User: How does a small binder cover exposed hydrophobic side chains when lysines and arginines lie all around them? That is the problem at this site on glutamyl-tRNA amidotransferase from Candidatus Gottesmanbacteria.

The target, possibly one domain of the protein: MIKNDIEQSIIKALKERNTSELKVLRFVLSEIKYAEINQQKDLFDEEVSSILQKELKKRKEAIELFKKVDKNDLVKDEEKQLTVIQRYLPAQMAEEELNQIIDQTLSGLTDTSNIGKIIGLVVSQTKGRADGSLVATLIKQKLSSA

The starting minibinder, 72 residues long: SESPEERRARLMKMEIAQMFYNMVKELLAEGGFSPSSERKLRRQARRLERAANGDVDKLDETLAAVEAVVRE

In silico complex, binder last:
Amino acid sequence: MIKNDIEQSIIKALKERNTSELKVLRFVLSEIKYAEINQQKDLFDEEVSSILQKELKKRKEAIELFKKVDKNDLVKDEEKQLTVIQRYLPAQMAEEELNQIIDQTLSGLTDTSNIGKIIGLVVSQTKGRADGSLVATLIKQKLSSA
Amino acid sequence: SESPEERRARLMKMEIAQMFYNMVKELLAEGGFSPSSERKLRRQARRLERAANGDVDKLDETLAAVEAVVRE
């Protein structure tokens, strides 16, 4: 279970005095625990992977901002955090499989004007196996070519 | 009174505190810290125990102190 792997990695980071990794993993675990309390249930790999994908998206967005303002030291810091989080993600969905989910989702909708809603529907079906930025990009491409 | 959102945050902090309490106790049992660092960790373990029982106001400060001692 990904949650248990994160917990064991926190113990390992404490023992190895790896405080930079500890900060990232502690933050991620706090997000998982908060979600479990909100839902009043334990989260398993599917939901935990979705949380990890959300955290990756935030760091990718921060990286792009820092690149635009030439803050390369901040870019490197965010890239290190992103690498730590990526270790716990399951095998990612192939783009072809993701396009199939997008096509099925779009075919079931009568109104495609709310792209945020479409992205949310697709992401929920990927069960934490897809990058939300890639999902958004592919959806925008499909809606532009229609 | 405490809002539902504030209660959930407090419960989350209590769970984090319990986990770190257990980890600090394990680190202390393994040894490898100076006597000064051990005293600091035992102090933080007591604070973590209080946070696990609901007194979470200083949890972030306590966790930062654990990290600082471990880095020493």

Reply: It has to bury nonpolar surface while leaving charged groups with water or a suitable partner. All structures and binding effects here are computed, and none has been checked by experiment.

User: What does L11R/E30Y do to the starting binder?

Reply: The pair is predicted to be harmful. In the binder's first helix, L11 originally rests against target I37, and E30 forms a salt bridge with target K15. The mutant has no reliable modelled placement. Either putting charge on a hydrophobic contact or removing the acid could be responsible, so the start remains the current lead.

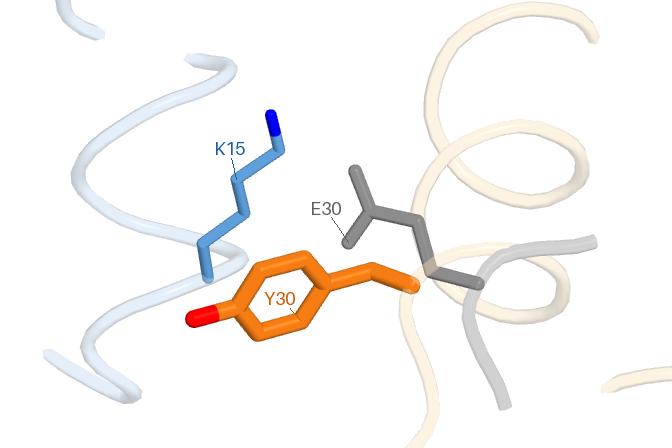
E30Y is shown beside target K15, with the old side chain gray, the new one orange and the target's residues blue. Only one of the repeated predictions is pictured each time, with dashes for its possible hydrogen bonds; some don't hold up in repeat predictions, and the text doesn't count them.

User: And E15I?

Reply: E15I is predicted to be harmless, with no gain to carry forward. Binder E15 pairs with target K33 but also sits near the like charge of target E36. Isoleucine instead lies against target S30, K33, Y34 and I37. The binder shifts, and its R8 gives up target I37 and N38 for a salt bridge with target E31, so gains and losses may cancel.

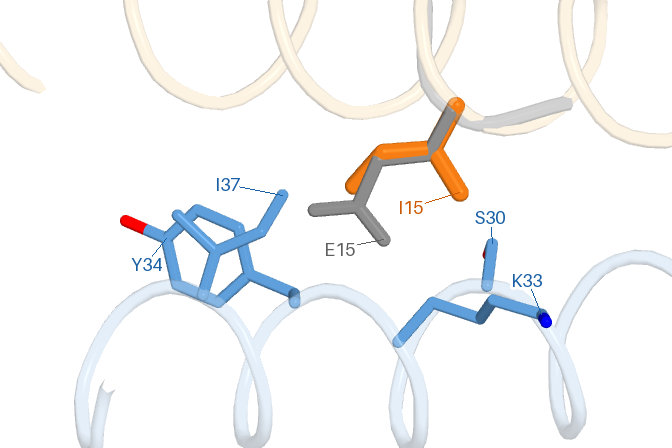
E15I appears with target S30, K33, Y34 and I37, the old binder overlaid on the new pose.

User: What about E15L?

Reply: Leucine is predicted to be harmful. It removes the acid that pairs with target K33, and no dependable binding arrangement emerges. Isoleucine removes that acid too, so side-chain shape may matter, but the contacts do not explain the difference.

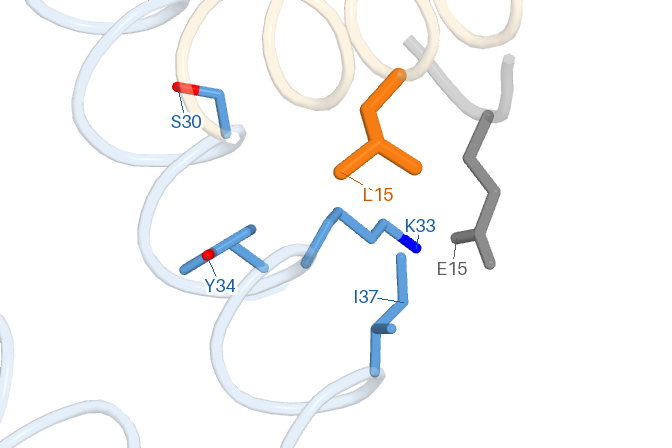
E15L is shown near target S30, K33, Y34 and I37.

User: How does E67L fare?

Reply: This replacement is predicted to be very harmful. E67, in the binder's third helix, touches target L22 and forms a salt bridge with target R26. Leucine could supply nonpolar contact but cannot pair with arginine, which may be why the mutant has no convincing placement.

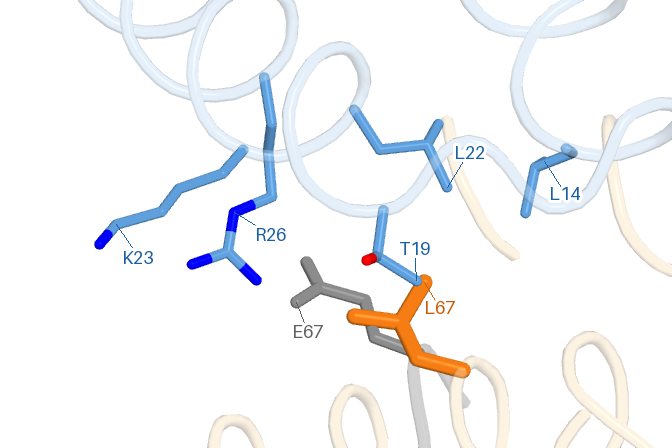
E67L appears among target L14, T19, L22, K23 and R26.

User: What happens with A64D?

Reply: A64D is predicted to be helpful, and this mutant becomes the current lead. The alanine in the third helix has no steady target contact, whereas aspartate forms a salt bridge with target R26. Binder D60 now pairs with that arginine as well. Positions 60, 64 and 67 fall on successive helical turns, so their acids can plausibly surround its broad, positively charged tip.

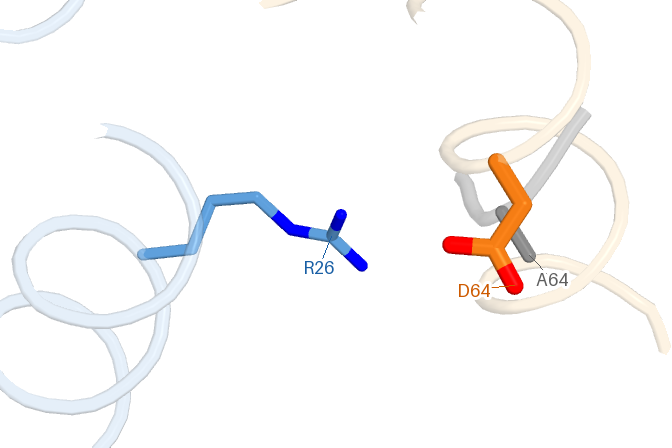
A64D is shown beside target R26.

User: On that background, what about L11E/M23Q?

Reply: Together they are predicted to be harmful. In the current lead, binder L11 touches target I37, while binder M23 meets target I11 and L14. The mutant cannot be placed with confidence. Both replacements bring polar groups to hydrophobic contacts, a likely cost that cannot be assigned to either alone.

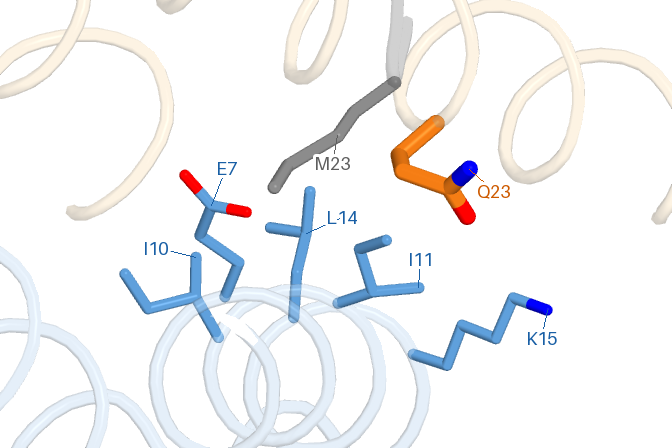
M23Q appears with target E7, I10, I11, L14 and K15.

User: And M19Q/D60P?

Reply: This mutant is predicted to be very harmful. Binder M19 normally covers target I10 and L29, and binder D60 pairs with target R26. Glutamine adds polarity, while proline removes a charge and may distort the third helix. No reliable complex emerges to show which matters more.

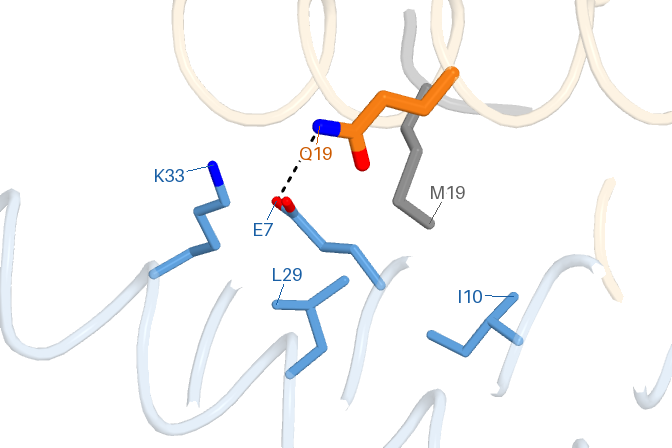
M19Q is shown near target E7, I10, L29 and K33.

User: What comes of A9L/E67I?

Reply: A very harmful effect is predicted, with no trustworthy placement. Binder A9 only grazes target Y34, whereas binder E67 contacts target L14 and L22 and pairs with target R26. Given E67L, losing the acid is the likelier cause, though A9L may contribute.

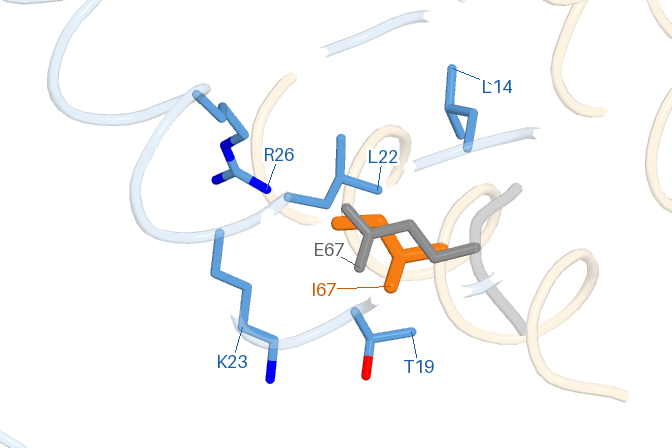
E67I appears among target L14, T19, L22, K23 and R26.

User: How about V70L?

Reply: It is predicted to be harmless, and the current lead keeps valine. Near the end of the third helix, V70 touches target L14 and makes a backbone hydrogen bond with target R17. Leucine lies against both without that bond, and binder R71 gains contact with target T19. The exchange appears roughly even.

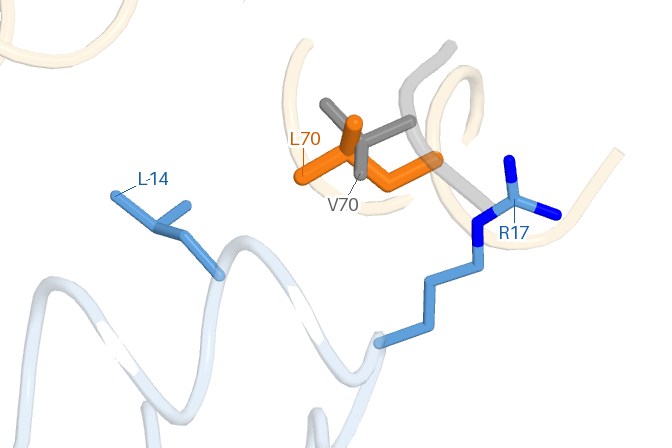
V70L is shown beside target L14 and R17.

User: What does E67Q do?

Reply: Glutamine here is predicted to be harmful. It retains contact with target L22, loses target L14, and offers target R26 a hydrogen bond in place of a salt bridge. Because glutamine is nearly the size of glutamate, this suggests that the charge itself matters.

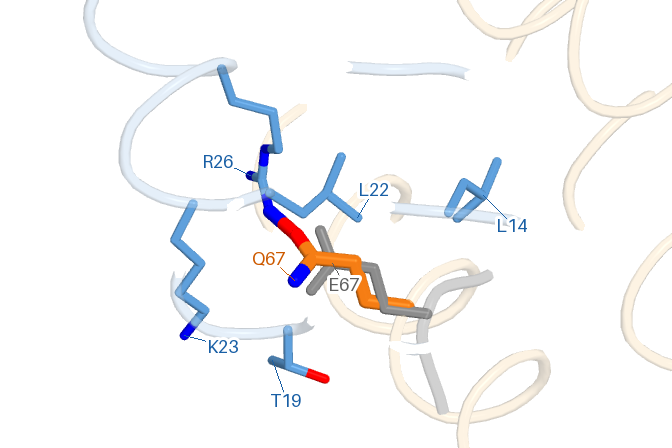
E67Q appears with target L14, T19, L22, K23 and R26.

User: And F20W?

Reply: F20W is predicted to be harmful. The phenylalanine in the binder's first helix fits against target I10 and R26, but with tryptophan the binding arrangement becomes uncertain. The larger ring system may not fit that space.

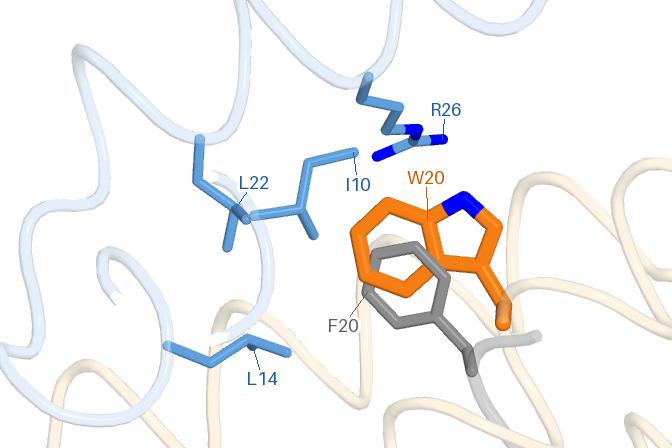
F20W is shown among target I10, L14, L22 and R26.

User: What is the effect of R71D?

Reply: The charge reversal is predicted to be helpful, so it joins A64D in the current lead. Binder R71 only brushes target R17 and T19, while aspartate settles against T19. A short acid probably suits this positively charged neighborhood better than another arginine, although no new salt bridge appears.

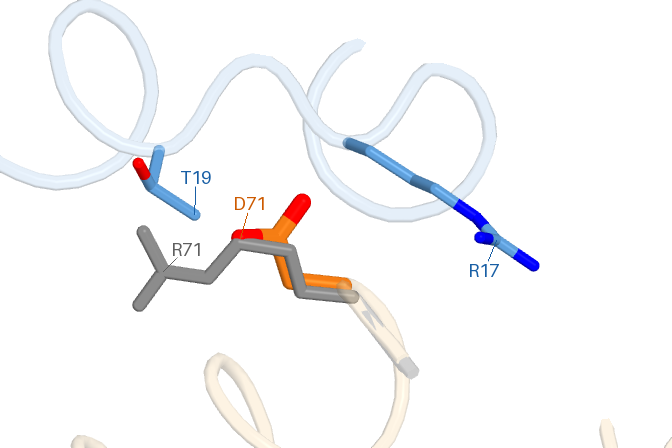
R71D appears beside target R17 and T19.

User: What about M23P/V70L?

Reply: The combination is predicted to be helpful, and both replacements enter the current lead. Binder M23 contacts target I10, I11 and L14, whereas proline meets I11, L14 and K15. At binder position 70, leucine lies against target R17 and T19, giving up valine's contact with target L14 and its backbone hydrogen bond. Elsewhere, binder M12 gains target I37, binder M19 gains target E7, and binder R8 trades target Y34 and N38 for Q40.

Proline usually disrupts helices, but here it may adjust how the first helix sits. V70L alone makes little difference on an earlier background, yet M23P is never tested alone, so the credit stays with the pair.

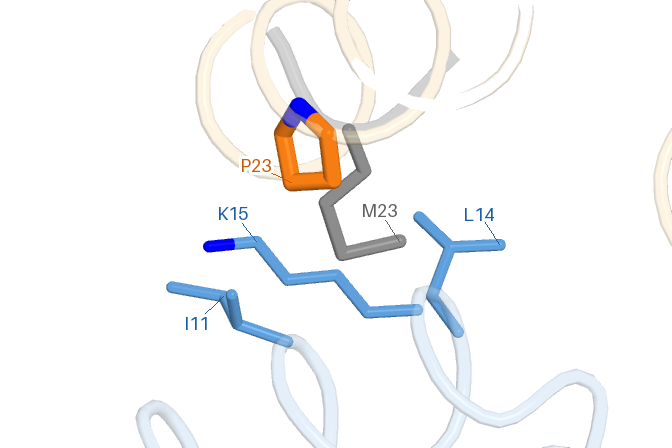
M23P is shown with target I11, L14 and K15, the old binder overlaid on the new pose.

User: How does E5R compare?

Reply: E5R is predicted to be harmless and is not kept. Binder E5, early in the first helix, scarcely reaches target I37 and N38. Arginine contacts both and hydrogen-bonds to N38. Salt bridges also appear from binder R8 to target D42 and from binder D71 to target K23. The contacts do not explain why no benefit follows.

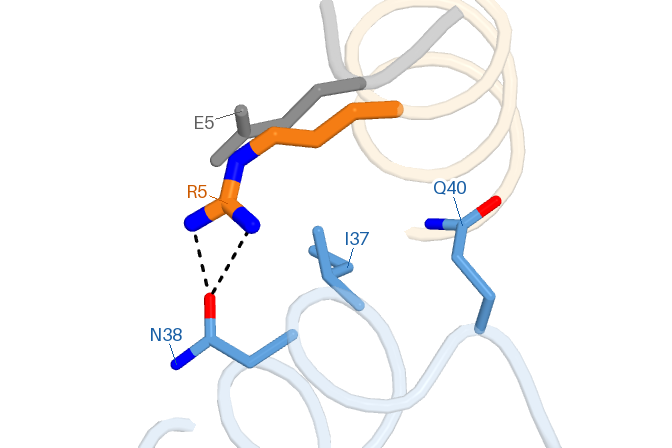
E5R appears near target I37, N38 and Q40.

User: And F20Y?

Reply: Tyrosine is predicted to be harmless, leaving the current lead unchanged. Binder F20 now touches target I10, L14, L22 and R26, and tyrosine keeps only I10 and L14. New contacts elsewhere, including binder L27 with target R17 and binder R8 with target D42, may compensate.

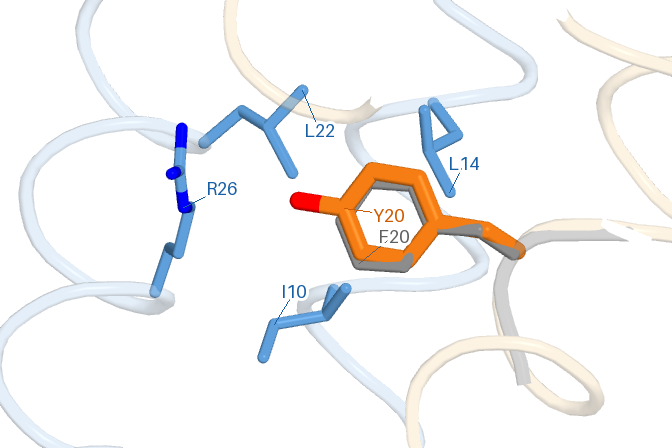
F20Y is shown among target I10, L14, L22 and R26.

User: What happens with M19L?

Reply: This replacement is predicted to be harmless, and methionine stays. Binder M19 reaches target E7, I10, I11 and L29, while the shorter leucine retains E7 and I11. Binder R8 also loses target I37. Methionine's full reach seems dispensable when the side chain remains hydrophobic.

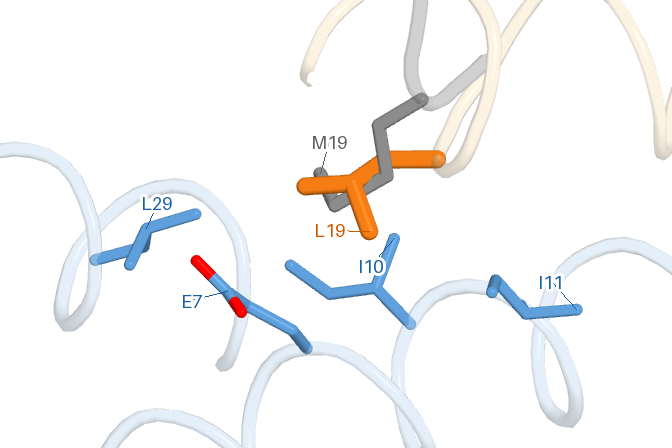
M19L appears with target E7, I10, I11 and L29.

User: What about E67D?

Reply: Shortening this acid is predicted to be harmful. Aspartate preserves the salt bridge with target R26 and the contact with target K23, but no longer touches target L22. Binder P23 also loses target K15. Charge alone seems insufficient, with glutamate's extra methylene probably supplying useful reach and packing.

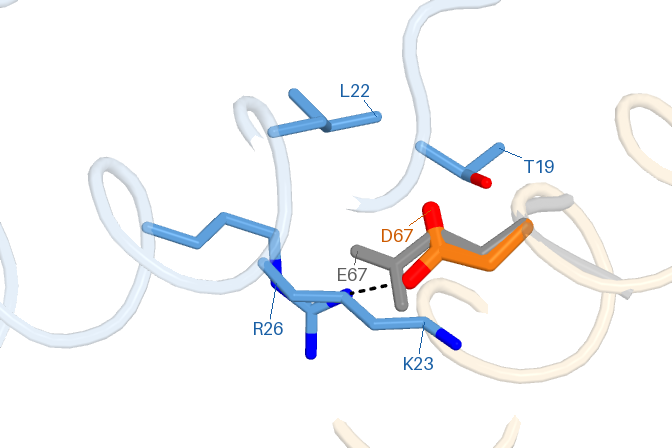
E67D is shown beside target T19, L22, K23 and R26.

User: How does L27K fare?

Reply: L27K is predicted to be harmless and is not adopted. The leucine in the first helix rests on target L14 and K15. Lysine contacts target K15 and R17 and hydrogen-bonds to the K15 backbone. Binder V69 and L70 gain backbone hydrogen bonds with target R17, while binder M19 loses target I11 and binder P23 loses target K15. Added polar contacts may balance the lost packing.

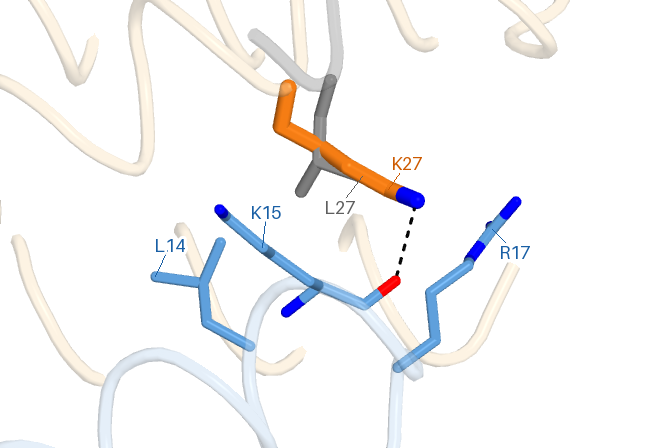
L27K appears near target L14, K15 and R17.

User: Which design is best overall?

Reply: The mutant carrying M23P/A64D/V70L/R71D, which is predicted to be far better than the start.

Its sequence: SESPEERRARLMKMEIAQMFYNPVKELLAEGGFSPSSERKLRRQARRLERAANGDVDKLDETLDAVEAVLDE

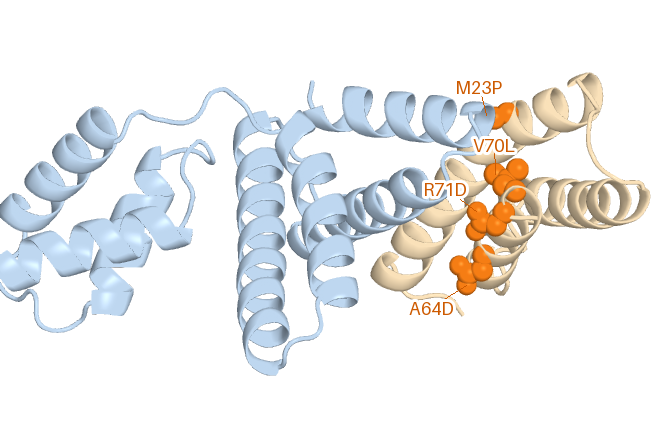
The whole final complex is shown with the target pale blue, the binder pale orange and the side chains that differ from the start as orange spheres.

User: What does this target want from a binder?

Reply: The predictions favor acids at binder positions 60, 64 and 67 around target R26. Glutamate at 67 has the clearest support, apparently because it combines charge with enough length to reach target L22. Further along that helix, they favor aspartate at 71 against target T19.

On the first helix, they favor a nonpolar face over target I10, I11, L14 and L29, with methionine or leucine at binder position 19 and phenylalanine or tyrosine at 20. Proline at 23 is supported in combination with leucine at 70. Binder R8 and M12 extend the interface to target I37, and binder E26 pairs with target K15. There is latitude for arginine at binder position 5, isoleucine at 15 and lysine at 27.

The predictions argue against neutralizing or shortening binder E67, tryptophan at 20 and leucine at 15. They also caution against polar replacements at binder positions 11, 19 and 23, although that evidence comes only from paired changes.